Engineer: Which surface of the target does this minibinder cover? The target is 2-amino-4-hydroxy-6-hydroxymethyldihydropteridine pyrophosphokinase from Spirochaetales.

Target sequence: MGERVDKIPRRKIASGTALVNLREKSGEEKMAEREGYEVILGLGSNQGFSREILFKAVQELGVLLKDLRMSRIYLTKPRHLVEQPMYYNCAVVGFYQGSPEELLTSIQKIEERYGRDRSKEQRWGARRLDIDILIMGNLIINDGPRLQIPHPRLLERKFALLPLLELCPLCQDPRTGIPLWQIYEQLPDQGIYYTDMEYYNQPSWKNQK

Starting binder, 78 residues: MTILNLLGVKLTASQILFIALKGAPVQKPLNEEEAAVVYARKVGDDIFKVIVVKVEAEEYTQEEMEELVEEAIEEEEQ

A model of the two together, with the target as the first chain:
Amino acid sequence: MGERVDKIPRRKIASGTALVNLREKSGEEKMAEREGYEVILGLGSNQGFSREILFKAVQELGVLLKDLRMSRIYLTKPRHLVEQPMYYNCAVVGFYQGSPEELLTSIQKIEERYGRDRSKEQRWGARRLDIDILIMGNLIINDGPRLQIPHPRLLERKFALLPLLELCPLCQDPRTGIPLWQIYEQLPDQGIYYTDMEYYNQPSWKNQK
Amino acid sequence: MTILNLLGVKLTASQILFIALKGAPVQKPLNEEEAAVVYARKVGDDIFKVIVVKVEAEEYTQEEMEELVEEAIEEEEQ
């Protein structure tokens, strides 16, 4: 009983309120205001603590990108007849204030950290982690094999498109304006499974009617 | 991406939508010394009211969080 000197009001530092419109400005308006880009990255990892590697990579990307959001992790079974570990894929979206070349360099440092460290000592394979720039604002860059944005194989890969479309269902190819969900639907089955979340038969963008 | 930075507390659209759907305040750690109590509710078609109370880093009960939010709303109305 009795009065408590540690009542909640005494531990308050500050408070505030705001009204927020969740109908977002266009991508062009946001780029003009920030001098940066909304980027979508694809991540992949095969065997040897793949989920842990993906989460650690996403944590590092959260230092690099502002307001980072992560997709679910999707599981892809290799099509080859040999016993292979499953490939884990996800995507992240966030805001990057820098050049595409700086972003690529930062990504490559993260890949090196997880592609080299333990594999020689633990007999893990090389390249435990791949990070690809899928889309960077409305940029269209073709600097040979060194840097291409959007990613040159994005339109061929359901394992890249599916997690991207989870985060950004209305995303379009910057070159053509074609919705990426249409491209996804036209691709053949590529053996994508769902292991860490509820299974569902259809991506949510197909139910937008 | 951050669509609101209120008192240094950064919130995304997804976080605001989650809190509004839950219908109750949530606690978000900020650093070793500070945390935030965040509440949101829909007040228009795409418009949400967001309340942030920055507090000392402790574990708060649901009732304590609701009390902090109610006080913040009352302060605004003055």

Analyst: It starts on a strand and its flanking loops near the target's amino terminus. The binder's fifth strand and the preceding loop pair backbone to backbone with the stretch from target Arg11 to Leu22. All structures and binding effects here are computed, not measured.

Engineer: Is binding to the target preserved in the Met1Lys + Glu34Leu mutant?

Analyst: Yes, it is predicted to be essentially preserved. Binder position 1, in a loop, has no lasting contact with either side chain. On the fourth strand, Glu34 rests against target Ile13, which leucine only grazes as the binder shifts. The starting sequence remains the working design.

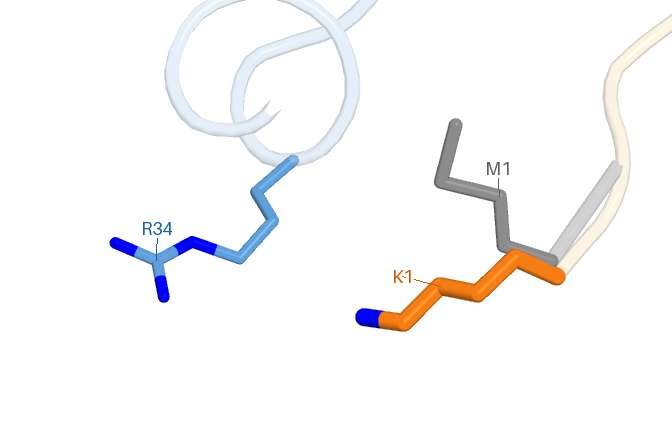
Met1Lys is shown with target Arg34, with the old side chain gray, the new one orange and the target residue blue. The close-ups each come from a single predicted structure, whose polar contacts are dashed; the description keeps to bonds found in a majority of the models.

Engineer: Does Glu34Met + Lys54Phe impair binding?

Analyst: Yes, predicted binding is impaired. Both original residues lie against target Ile13, and Lys54, on the fifth strand, makes backbone hydrogen bonds to target Ile13 and Ala14. The mutant has no reliable placement, so neither replacement can be singled out.

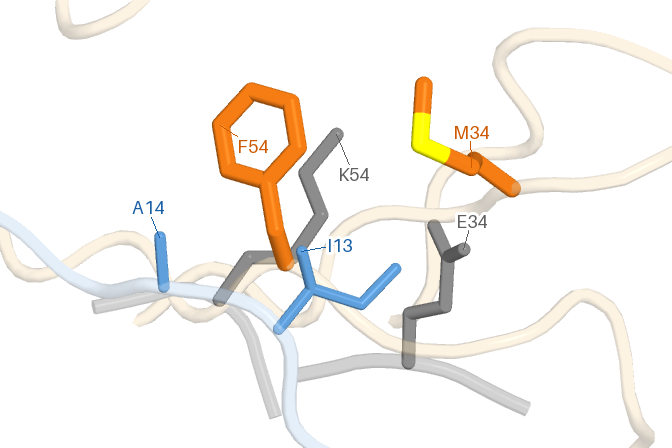
Lys54Phe and Glu34Met appear with target Ile13 and Ala14.

Engineer: How would binding shift with Met1Glu + Asp46His + Glu58Asp?

Analyst: It would likely weaken. Binder loop residue Asp46 bonds to the backbone of target Leu22 and touches Arg23, while binder Glu58 forms a salt bridge with target Arg11. Removing one acid and shortening the other may suit those arginines poorly, but the mutant's arrangement is uncertain.

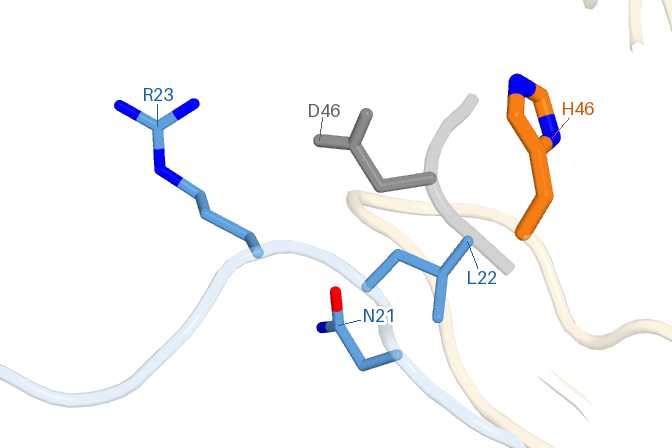
Asp46His is shown with target Asn21, Leu22 and Arg23.

Engineer: Is binding preserved with Thr2Glu + Phe48Glu?

Analyst: No, it is predicted to fall, and no dependable complex emerges. Binder Thr2 has no regular partner, but Phe48, on the fifth strand, pairs with the backbone of target Val20 and leans on target Leu22. A charge plausibly fits badly beside those hydrophobic residues.

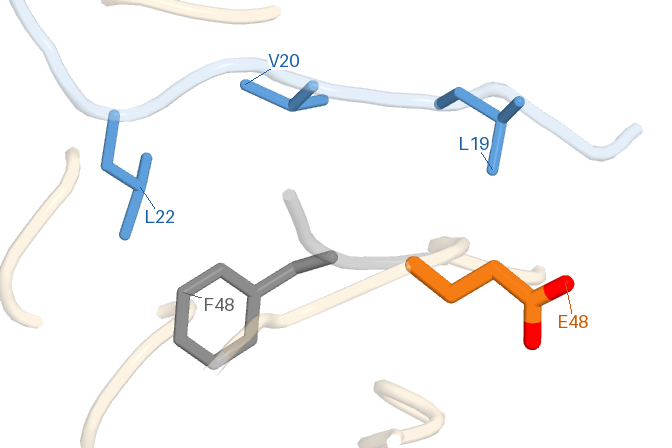
Phe48Glu appears with target Leu19, Val20 and Leu22.

Engineer: Does Leu17Gly + Lys54Val impair binding?

Analyst: No, modelled binding is left intact, though the binder moves. Glycine in the first helix gives up most of Leu17's contact with target Leu22. Val54, a good strand former, keeps the backbone bonds to target Ile13 and Ala14, so lysine's charge seems dispensable. Neither replacement is carried forward.

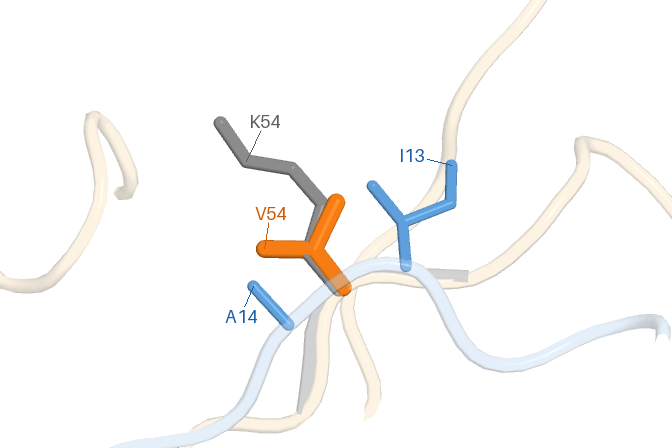
Lys54Val is shown with target Ile13 and Ala14.

Engineer: How would binding shift if the binder took on Gln15Asp + Leu17Ile?

Analyst: It would probably strengthen. The binder repositions, and its first helix engages more of the target. Where Gln15 has no steady partner, Asp15 forms a salt bridge with target Arg72 and a hydrogen bond with Tyr199. Ile17 retains target Leu22 and adds Glu166, Pro169 and Trp181. Binder Ser14, Phe18 and Ala20 also reach target Glu166, Tyr74 and Trp181, respectively. Both replacements enter the working design, and their contributions cannot be separated.

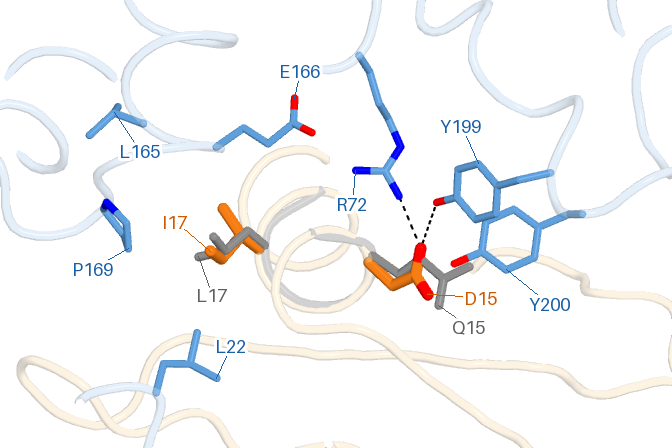
Leu17Ile and Gln15Asp appear with target residues including Leu22, Arg72, Glu166, Pro169 and Tyr199.

Engineer: Is binding preserved in the Ile3Leu + Leu7Phe + Ile17Leu mutant?

Analyst: No, predicted binding is reduced. Binder Leu3 settles against target Val20, and Phe7 adds target Gly16. However, Leu17 keeps only target Leu22, and in the shifted complex binder Ser14 and Phe18 lose target Glu166 and Tyr74. Isoleucine's branching may help seat the helix, though the other replacements could also matter.

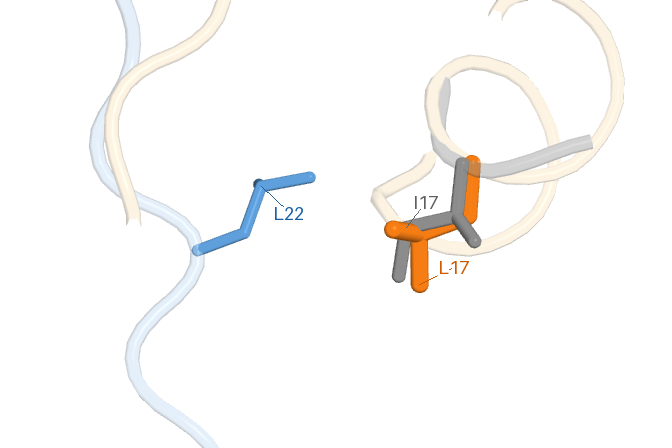
Ile17Leu is shown with target Leu22.

Engineer: Does Ser14Thr + Leu21Ala + Phe48Pro impair binding?

Analyst: Yes, severely in the prediction, with no credible bound arrangement. Binder Ser14 hydrogen-bonds to target Arg72 and Glu166, and Leu21 nestles among target Leu162, Leu165, Trp181 and Tyr184. Alanine would underfill that patch, while proline at binder position 48 lacks the amide hydrogen used in strand pairing. Either could contribute.

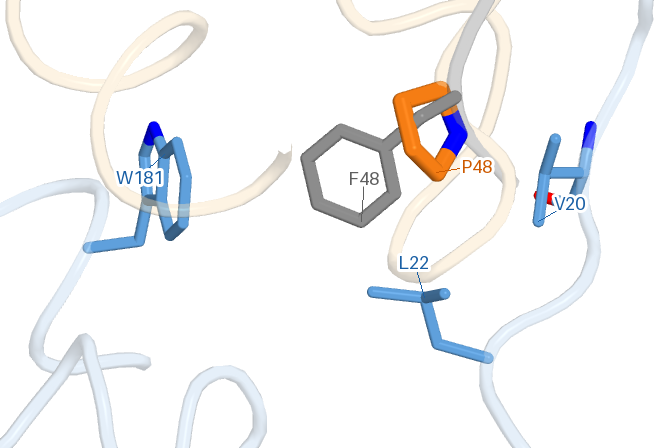
Phe48Pro appears with target Val20, Leu22 and Trp181.

Engineer: How would binding shift with Asp46Met + Ile51Thr?

Analyst: It would likely weaken greatly. In the working design, Asp46 forms a salt bridge with target Arg23, and Ile51, on the fifth strand, lies against target Thr17. The mutant removes that charge and makes the strand more polar, but its placement is too uncertain to show which matters.

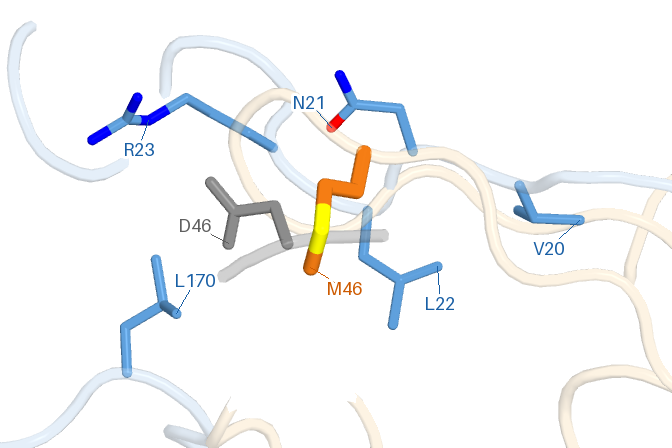
Asp46Met is shown with target residues including Leu22, Arg23 and Leu170.

Engineer: Is binding preserved with Leu6Met + Ile16Trp?

Analyst: No, computed binding drops sharply. Binder Leu6, on the first strand, covers target Gly16 and Thr17, and Ile16, in the first helix, meets target Val20. Tryptophan may be too bulky there, although no trustworthy structure confirms it.

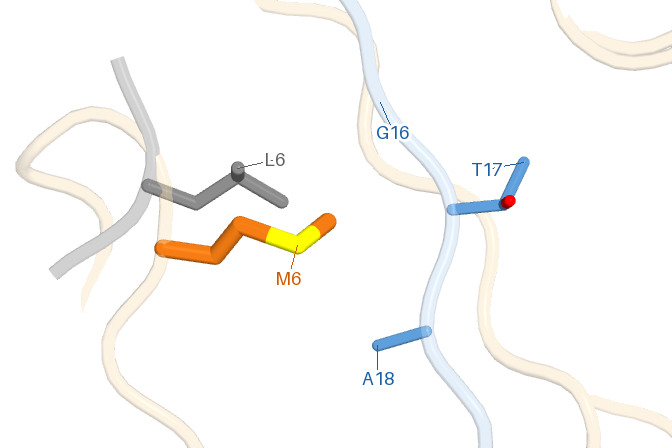
Leu6Met appears with target Gly16, Thr17 and Ala18.

Engineer: Does Phe48Met + Glu58Gln impair binding?

Analyst: No, binding is expected to stay about level. Met48 keeps phenylalanine's backbone bond to target Val20 and its contacts with target Leu22 and Trp181, suggesting that a hydrophobic chain suffices without a ring. Gln58 loses the salt bridge to target Arg11 at no evident net cost. The working design is unchanged.

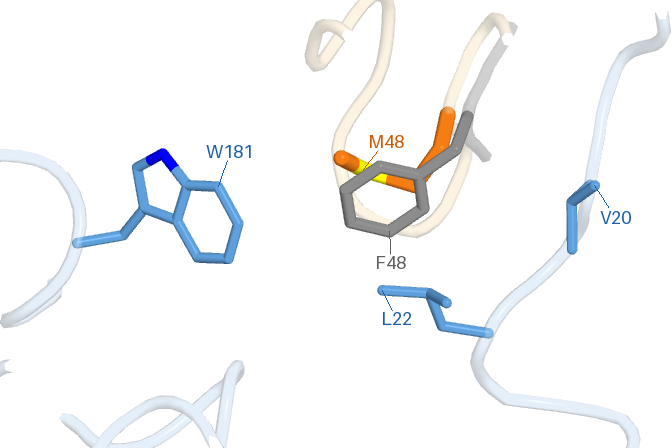
Phe48Met is shown with target Val20, Leu22 and Trp181.

Engineer: How would binding respond to Ala20Trp + Lys54Phe + Val55Met?

Analyst: It would likely become much weaker, and the binder finds no convincing position. Binder Ala20 already touches target Trp181, so tryptophan might crowd it, whereas Val55 only skims target Arg11 to Ile13. Lys54Phe again accompanies a loss at a site that accepts valine, but never appears alone.

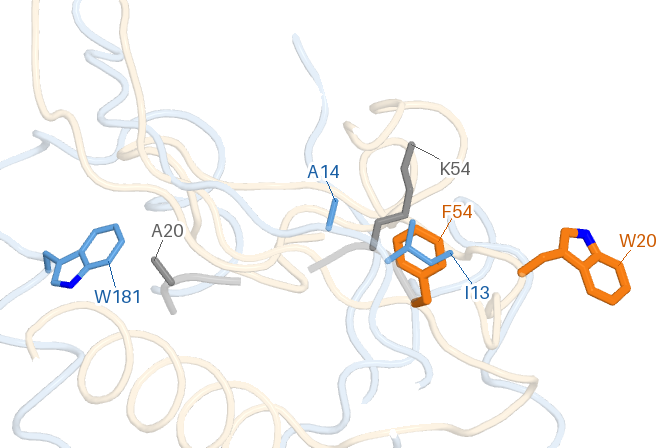
Lys54Phe and Ala20Trp appear with target Ile13, Ala14 and Trp181.

Engineer: Is binding preserved in the Gln27Tyr + Lys42Arg + Asp46Met mutant?

Analyst: Preserved and improved, according to the prediction. Met46 gives up the salt bridge to target Arg23 but keeps its backbone bond and adds hydrophobic contact with target Leu22 and Pro169. Arg42 rests on target Trp181 as lysine does, and binder position 27 has no stable contact either way. All three join the working design. Since Met46 is acceptable here, Ile51Thr becomes the likelier cause of the loss with Asp46Met + Ile51Thr.

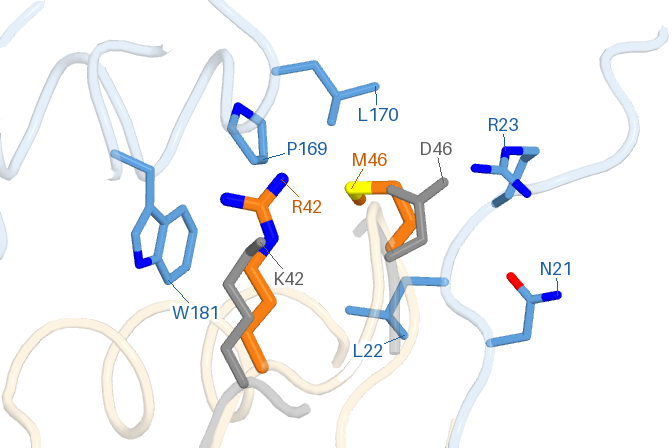
Asp46Met and Lys42Arg are shown with target residues including Leu22, Arg23, Pro169, Leu170 and Trp181.

Engineer: Does Thr2Glu + Tyr27Gln + Met46Asp impair binding?

Analyst: Yes, modelled binding is impaired. Asp46 regains the salt bridge to target Arg23 but stops packing against target Leu22 and Pro169, and binder Ile3 also leaves that leucine. Binder Glu2 finds no partner, and Gln27 merely brushes target Tyr199. This suggests, without isolating it, that hydrophobic contact outweighs charge pairing at position 46.

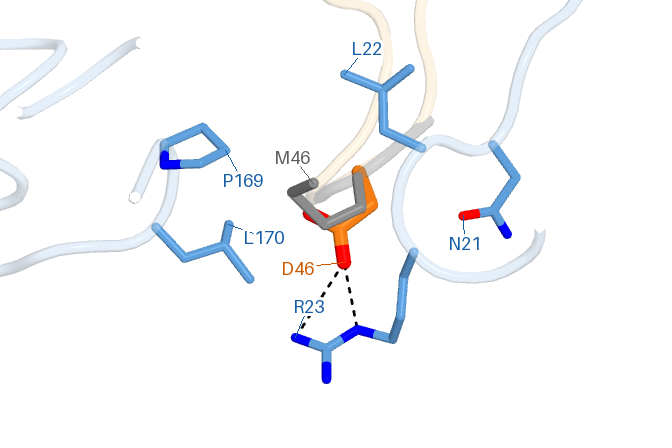
Met46Asp appears with target Asn21, Leu22, Arg23, Pro169 and Leu170.

Engineer: How would binding shift with Ile3Tyr + Glu75Asp?

Analyst: It would likely weaken a great deal. Yet Tyr3, on the first strand, still touches target Leu22, and Asp75, in the second helix, keeps the salt bridge to target Lys12. The contacts do not explain this loss.

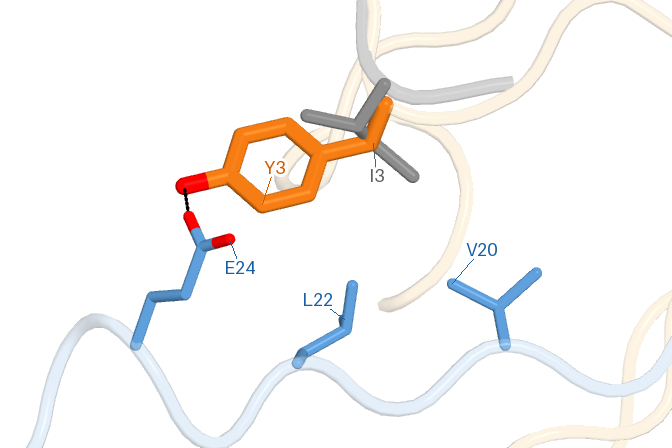
Ile3Tyr is shown with target Val20, Leu22 and Glu24.

Engineer: Is binding preserved with Lys22Leu + Lys49Glu?

Analyst: Preserved and greatly improved, in the prediction. Binder Lys22, in the first helix, has no settled contact, whereas leucine there lies against target Tyr74, Tyr193 and Tyr194, an aromatic cluster that plausibly prefers a nonpolar partner. Glu49 trades lysine's contact with target Leu19 for a faint one with Thr17. As the binder shifts, its Val26 reaches target Tyr199 and its Lys28 forms a salt bridge with target Glu198, while its Ala20 and Met46 leave target Trp181 and Arg23, respectively. Both replacements are kept and share the credit.

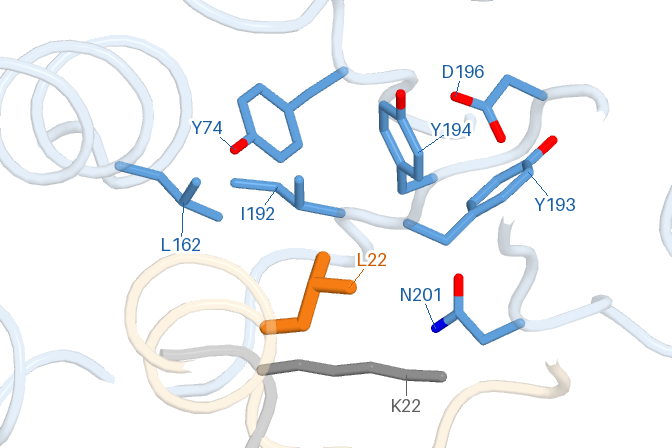
Lys22Leu appears with target residues including Tyr74, Leu162, Tyr193 and Tyr194.

Engineer: Which design comes out best overall?

Analyst: The one carrying Gln15Asp + Leu17Ile + Lys22Leu + Gln27Tyr + Lys42Arg + Asp46Met + Lys49Glu. It is predicted to bind far better than the start, with a confidently modelled interface.

Its sequence: MTILNLLGVKLTASDIIFIALLGAPVYKPLNEEEAAVVYARRVGDMIFEVIVVKVEAEEYTQEEMEELVEEAIEEEEQ

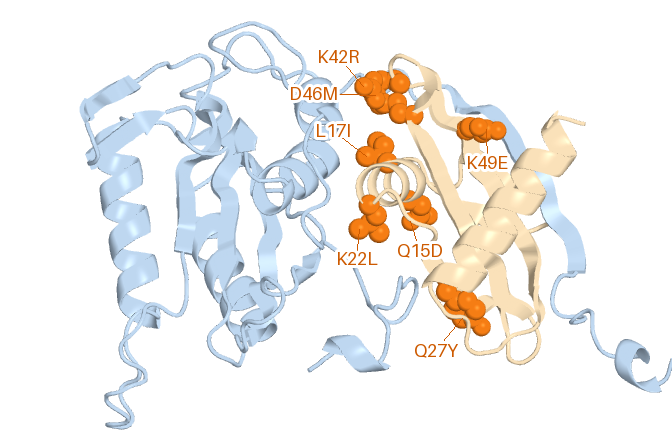
The whole final complex shows the target in pale blue and the binder in pale orange, with side chains that differ from the start as orange spheres.

Engineer: What does this target want from a binder?

Analyst: The predictions favor an interface centred on the binder's first helix. Its hydrophobic residues are Ile17 against target Trp181, Phe18 against target Tyr194 and Tyr199, Leu21 among target Leu162, Leu165, Trp181 and Tyr184, and Leu22 in the target's tyrosine cluster. Beside them, small polar Ser14 and acidic Asp15 engage target Arg72.

Around that helix, they favor methionine at binder position 46, against target Leu22, Pro169 and Leu170, and phenylalanine or methionine at 48, against target Trp181. Binder Tyr27 now pairs with the backbone of target Tyr200, while basic Lys28 and Arg42 meet target Glu198 and Glu185.

They lean against charge or proline at binder position 48, a smaller residue at 21, threonine at 51, bulky aromatics at 16, 20 or 54, and Ile3Tyr + Glu75Asp. Each caution is an inference, because those replacements always come in combination.